# A nanobody against a PIN domain-containing protein

A tryptophan on one of the target's helices was the landmark of this site, with side chains from the nanobody's framework and all three CDRs gathered around it. The target was a PIN domain-containing protein from a Verrucomicrobiales bacterium. Every structure and binding effect described here came from computer modelling and evaluation of the interfaces, not from measurement.

Target sequence: MKTAIDSSVLWCLIKRQPGFESWQQVLWRAGQDGELVVCPIVFAEISPAFTSANHTLQNLLKIGVRYEQLEPTSAYLAGEIHTAYRQAGGPRTNILPDFLIAAHARRQADRLAAVDRGYLRHFFPDLPVLAP

Starting nanobody: QVQLQESGGGLVQAGGSLRLSCAAAGRTSSLYSMGWFRQAPGKEREFVGTMFLDNGSTYYADSVKGRFIISRDNAKNTVYLQMNSLKPEDTAVYYCAADTTLLGSRRGLKYWGQGTQVTVSS

Predicted starting complex, target first:
């Protein structure tokens, strides 16, 4: 089984925010049964914690997470969902990164480890979400 | 490289207790977790429990939660599995395992002990 990881979950682990132990347990189990991956958008969003691309990649490997490129079909799905969001009256325009992350997980993984947010239930109802 | 050695297996009556030990030797500073798996005859290996070495927190399979307790002795690089209220279903070879990645990857470096038999008679 392949699990894509959202930026907020990685930040929780890196910063040791309240509840990080529960995320560690859930993701440790996921890593026993399959791959843990991040898409380019998540990689970019966690880059402030590191000093270079290679430094970021090496730290992801030490925590057991693989970098995965975004396929065009995933990017296209994000664009389609973003269009539907705009047509439904979605006033917040800085949501496309979230749609790219979810579309990558929907097309290129089996589930997304993320804090459950309303946009996932509305726009990606078929995407399984892993949480503690 | 890390070597793991289990000890403490044996025969015990149902309802009884047994304590397993796993001593780690070698480059033990590279380890993020140490824990236990078990395999009964004709079954796949299953997770029992683990301890995250950086914070001491523990995580257990539902089937053993409340009955099994993982502890450690940092001075001896040793992790223990205290098994209480044992059932015939707990009969298996118990393996110590250690992970070198924070989130435990099947693809990452994982070390295994040779196993120790636990038999619970009715």
């Amino acid at each position: 089984m392949k699990t894509a990881i959202d930026s907020s979950v990685l930040w929780c682990l890196i910063k040791r925010q309240p509840g990080f132990e529960s995320w560690q347990q859930v993701l440790w189990r996921a890593g026993q049964d399959g791959e843990l991956v991040v898409c380019p958008i998540v990689f970019a969003e966690i880059s402030p914690a590191f000093t270079s691309a290679n430094h970021t990649l090496q730290n992801l490997l030490k925590i057991g997470v693989r970098y995965e490129q975004l396929e065009p079909t995933s990017a296209y799905l994000a664009g389609e969902i973003h269009t539907a969001y705009r047509q439904a009256g979605g006033p917040r325009t800085n949501i496309l990164p979230d749609f790219l992350i979810a579309a990558h997980a929907r097309r290129q993984a089996d589930r997304l480890a993320a804090v459950d947010r309303g946009y996932l239930r509305h726009f990606f109802p078929d995407l399984p979400v892993l949480a503690p | 490289q890390v070597q793991l050695q289990e000890s403490g297996g044996g025969l015990v009556q149902a309802g009884g207790s047994l304590r397993l030990s796993c001593a780690a030797a070698g480059r033990t500073s590279s380890l993020y977790s140490m824990g236990w798996f078990r395999q009964a005859p004709g079954k796949e290996r299953e997770f029992v429990g683990t301890m995250f070495l950086d914070n001491g927190s523990t995580y257990y399979a539902d089937s053993v939660k409340g009955r099994f307790i993982i502890s450690r002795d940092n001075a001896k690089n040793t992790v223990y599995l205290q098994m209480n209220s044992l059932k015939p279903e707990d009969t298996a070879v118990y393996y110590c395992a250690a992970d070198t990645t924070l989130l435990g990857s099947r693809r990452g470096l994982k070390y295994w002990g040779q196993g120790t038999q636990v038999t619970v008679s009715s």

Numbering runs sequentially along each chain. The tryptophan was the target's W28, and the binder's S33, F37, F47, T50, F52, Y59 and D99 all touched it. CDR2 also reached the target's R16, Q24, Q25 and R29, while CDR3 lay along the target's loop from K62 to G64. Each candidate was built on, and compared with, the best design so far, called the working design.

## CDR3 between the tryptophan and the loop

The first candidate combined D99S and L102F in CDR3, and it came out ahead in the prediction. D99 had hydrogen-bonded to the target's W28, whereas serine packed against it. L102 had rested on the target's I63; phenylalanine also reached L13, R16, F20 and Q24, keeping the backbone hydrogen bond to K62. Elsewhere, the binder's K110 lost its hydrogen bond to the target's Q32. This comparison could not apportion the credit, and both swaps entered the working design.

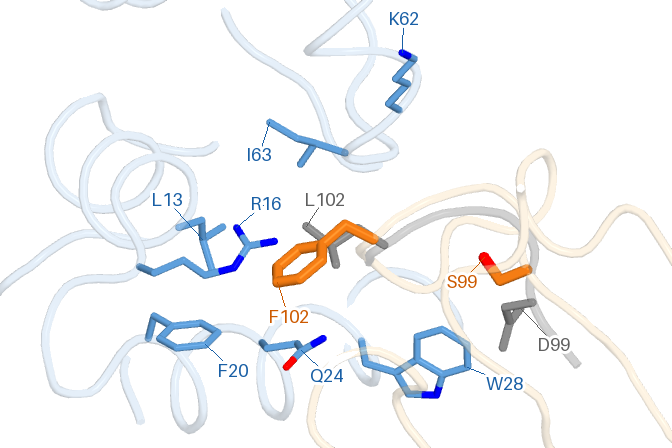
D99S and L102F near the target's L13, F20, W28 and I63, with old side chains gray, new ones orange and target residues blue. Throughout, dashed lines are the polar contacts of just the one model drawn; the text follows the consensus of the predictions, so the two can differ.

With T101G, predicted affinity was far lower. Threonine had packed against the target's K62 and G64, and the glycine variant could not be placed reliably on the target. Glycine removes the side chain and loosens the backbone, and either effect might have unsettled CDR3. T101 stayed.

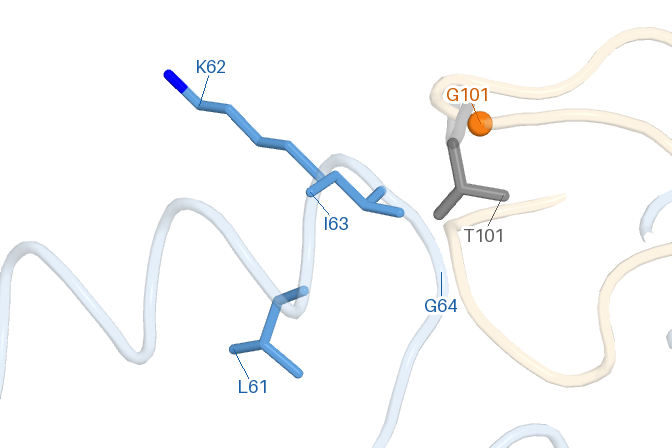
T101G, laid onto the working design's pose, beside the target's L61 to G64.

F102L restored the original leucine and made the nanobody more likely to bind, by the model. Leucine gave up the ring's contacts with the target's R16 and Q24 but retained L13, F20, I63 and the backbone bond to K62. A branched aliphatic side chain apparently fitted this hydrophobic patch better, despite its shorter reach. This became the working design. It differed from the start only by D99S, so the serine was beneficial on its own, perhaps because it removed a charge from beside the target's tryptophan.

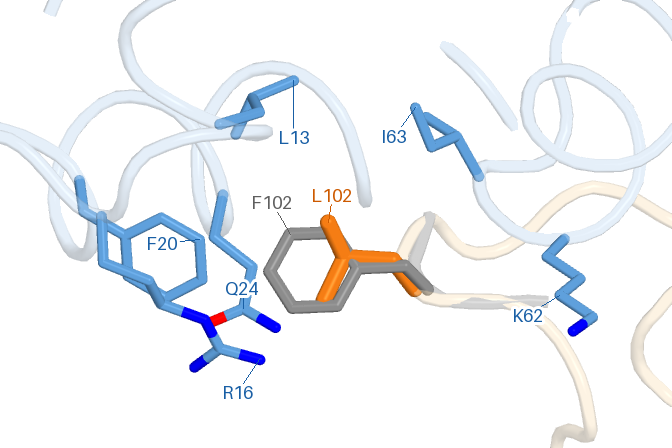
F102L among the target's L13, R16, F20, Q24, K62 and I63.

## CDR2 at the target's arginine

The CDR2 swap D54N left the next candidate far behind in the prediction. Aspartate had formed a salt bridge with the target's R16, while asparagine only grazed R16, F20 and Q24. The two side chains are nearly the same size, which pointed to the lost negative charge as the cause. D54 was retained.

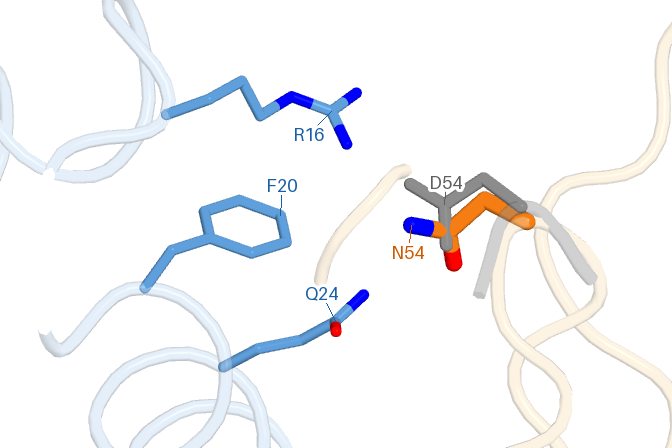
D54N near the target's R16, F20 and Q24.

## The middle and end of CDR3

L103Y was far less likely to bind, by the model. Leucine had nestled among the target's Q24, L27, L36 and I63, with its backbone hydrogen-bonded to that of I63. The tyrosine variant yielded no dependable binding geometry. A long, rigid ring tipped with a hydroxyl was probably too large or too polar for this mostly aliphatic pocket, and leucine remained.

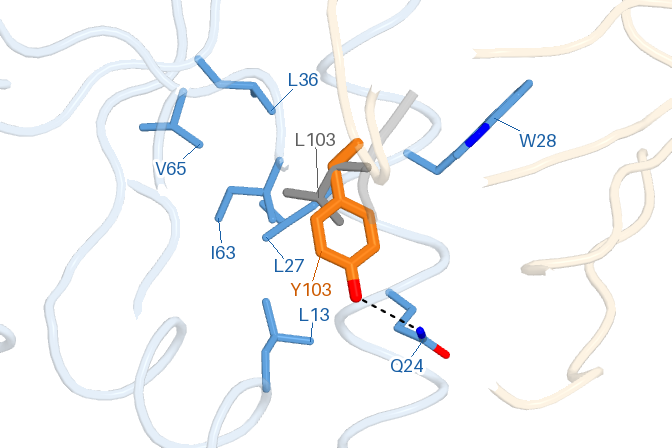
L103Y with the target's L13, Q24, L27, L36 and I63.

Swapping one basic residue for another, K110R, left predicted affinity about level. Neither side chain held a lasting contact with the target, which may explain the tolerance. Small shifts appeared elsewhere: the binder's L102 gained a backbone bond to the target's I63, L103 reached L13, and R106 bonded to the backbone of Q32, while the binder's S105 lost touch with the target's G64. The swap was not adopted.

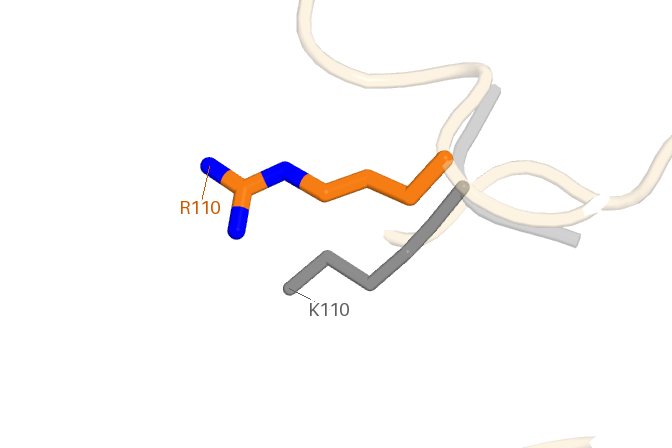
K110R, with no target residue close enough to be drawn.

## The tryptophan's helix and the neighbouring loop

A candidate pairing T50S in CDR2 with S105H in CDR3 proved far inferior by the score. T50 had packed against the target's W28 and S105 against its G64, but the model found no convincing arrangement for the variant. Losing a methyl group may have loosened the packing on the tryptophan, or histidine may have crowded the loop. The two effects could not be separated, and both swaps were dropped.

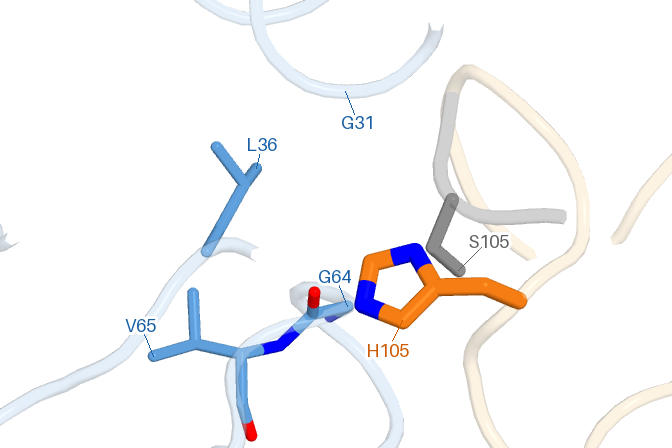
S105H, laid onto the working design's pose, near the target's G31, L36, G64 and V65.

For Y59H in CDR2, predicted affinity was lower. Tyrosine had lain across the target's Q25, W28 and R29 and hydrogen-bonded to R29. Histidine still packed on Q25 and R29 but lost both the hydrogen bond and the W28 contact. The smaller ring seemed unable to span this face of the helix, so Y59 stayed.

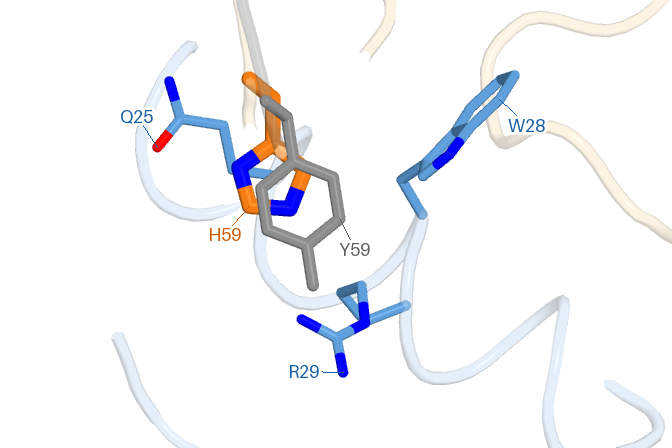
Y59H against the target's Q25, W28 and R29.

Y59W together with L102S came out far behind in the prediction, and the variant's position on the target was uncertain. Tryptophan put a bulkier ring, without a hydroxyl, where tyrosine had met the target's Q25, W28 and R29. Serine put a small polar group where leucine had covered the target's L13, F20 and I63. Either could have done the damage, and neither was kept.

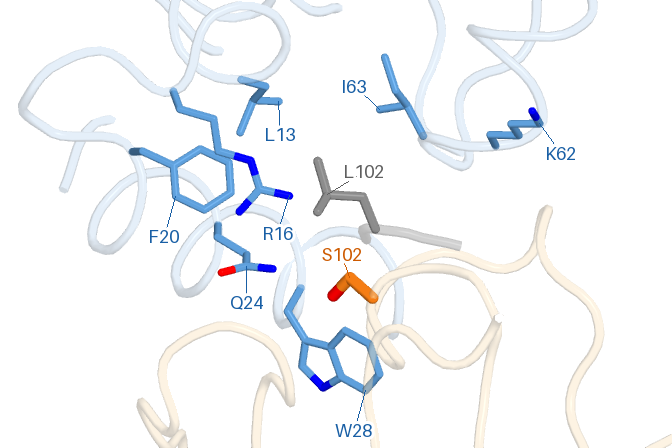
L102S, laid onto the working design's pose, with the target's L13, F20, K62 and I63.

The adjacent CDR3 swaps G104S and S105D made binding far less likely, by the model. The backbone of G104 had hydrogen-bonded to the target's Q32, and S105 had touched its G64. No trustworthy complex emerged for the variant. Position 104 may have needed glycine's small size or backbone freedom, or aspartate may have been costly to bury against the loop. The working design was unchanged.

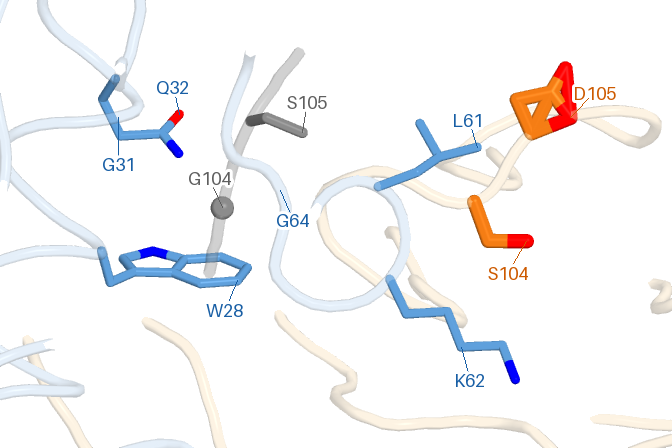
G104S and S105D, laid onto the working design's pose, near the target's G31, Q32 and G64.

## The tip of CDR2 and the contacts of CDR3

S57K in CDR2 gave a far lower predicted affinity. Serine had only brushed the target's Q25, and lysine merely skimmed its E21, forming no salt bridge despite the opposite charges. The binder's S33 also stopped packing on the target's W28. These small contact changes did not explain so large a loss. Serine was retained.

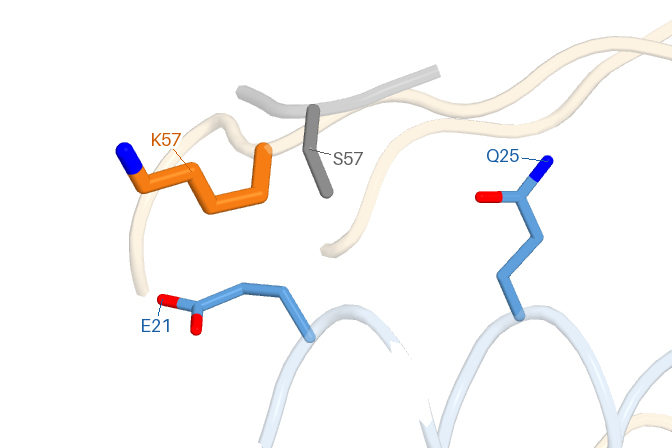
S57K near the target's E21 and Q25.

The candidate carrying D54E and N55Y in CDR2 and S105T in CDR3 was superior by the score. E54 preserved the salt bridge with the target's R16 and added packing against it, as a longer acidic side chain can. N55 had been hydrogen-bonding to the target's E21, whereas the tyrosine ring packed on both F20 and E21. T105 kept the contact with the target's G64 and, with its extra methyl group, also reached L36.

Nearby, the binder's F52 gained packing on the target's Q25, and L102 added backbone hydrogen bonds to the target's Q24 and I63. Each swap plausibly filled out the interface, but none was tested alone. All three passed into the working design.

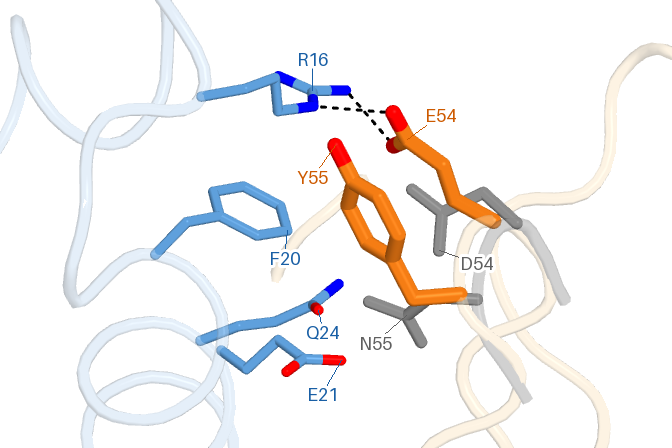
D54E and N55Y beside the target's R16, F20, E21 and Q24.

Changing CDR3 with T101A, G104K and T105L put the next candidate far behind in the prediction. The original residues had met the target at K62 and G64, at Q32, and at L36 and G64, respectively; the variant had no well-defined placement. Alanine trimmed one contact surface, while lysine and leucine added bulk where small residues had fitted. Any of these could have been responsible, and all were discarded.

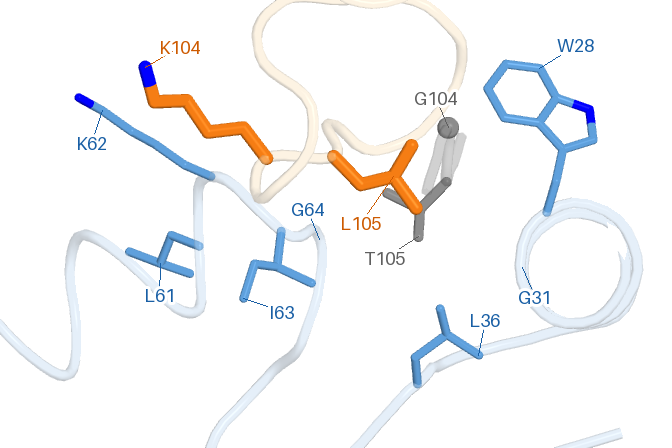
G104K and T105L, laid onto the working design's pose, near the target's G31, L36 and G64.

T101Q finished roughly even with the working design in the prediction. Glutamine packed on the target's K62 and G64, as threonine had, and added a hydrogen bond to the backbone of L61. Meanwhile the binder's L102 lost its backbone bond to the target's I63, possibly offsetting the gain. Set beside the glycine result, this suggested that position 101 needed a side chain against the loop, though not necessarily threonine's. T101 was kept.

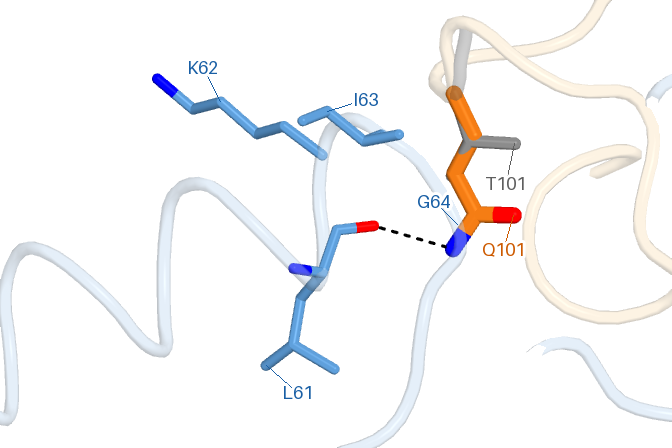
T101Q beside the target's L61, K62, I63 and G64.

F52Q and Y55N, both in CDR2, were together far inferior by the score, and the model could not settle on how the variant sat. F52 had covered the target's Q24, Q25 and W28, and Y55 its F20 and E21, so both aromatic surfaces gave way to smaller polar amides. Asparagine at 55 had been tolerated in earlier designs, which cast more suspicion on F52Q, although that swap was not isolated. Neither was adopted.

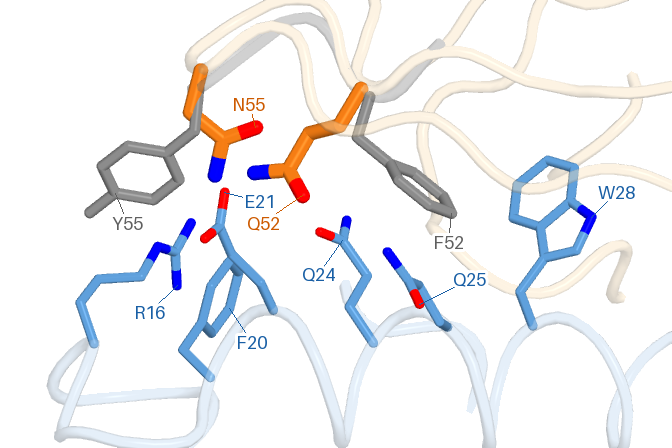
F52Q and Y55N, laid onto the working design's pose, along the target's F20, E21, Q24, Q25 and W28.

## The whole interface

The best design overall carried D54E, N55Y, D99S and S105T. Its predicted affinity was far higher than that of the starting nanobody, and its interface was modelled with confidence.

Final nanobody: QVQLQESGGGLVQAGGSLRLSCAAAGRTSSLYSMGWFRQAPGKEREFVGTMFLEYGSTYYADSVKGRFIISRDNAKNTVYLQMNSLKPEDTAVYYCAASTTLLGTRRGLKYWGQGTQVTVSS

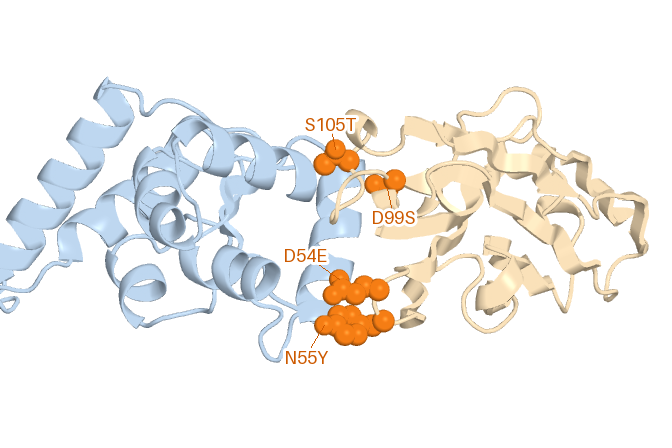
The final complex, with the target pale blue, the binder pale orange and the side chains that differ from the start as orange spheres.

The predictions favored surrounding the target's W28 with uncharged side chains, supplied by the binder's S33, F47, T50, F52, Y59, S99 and L109. Serine did better than aspartate at 99, and tyrosine better than histidine at 59. The target's R16 called for an acidic residue at binder position 54, and the best design set a tyrosine next to it against the target's F20 and E21.

In CDR3, the predictions favored leucines at 102 and 103 to cover the target's L13, F20, L27, L36 and I63, with backbone hydrogen bonds to its K62 and I63. Threonine or glutamine served at 101, and small residues, G104 and T105, completed the fit. The single changes to avoid were aromatic rings at 102 or 103, glycine at 101, a neutral amide at 54, histidine at 59 and lysine at 57. Replacing F52 or G104, or placing a bulky or charged side chain at 105, also looked risky, though that evidence came only from combined swaps.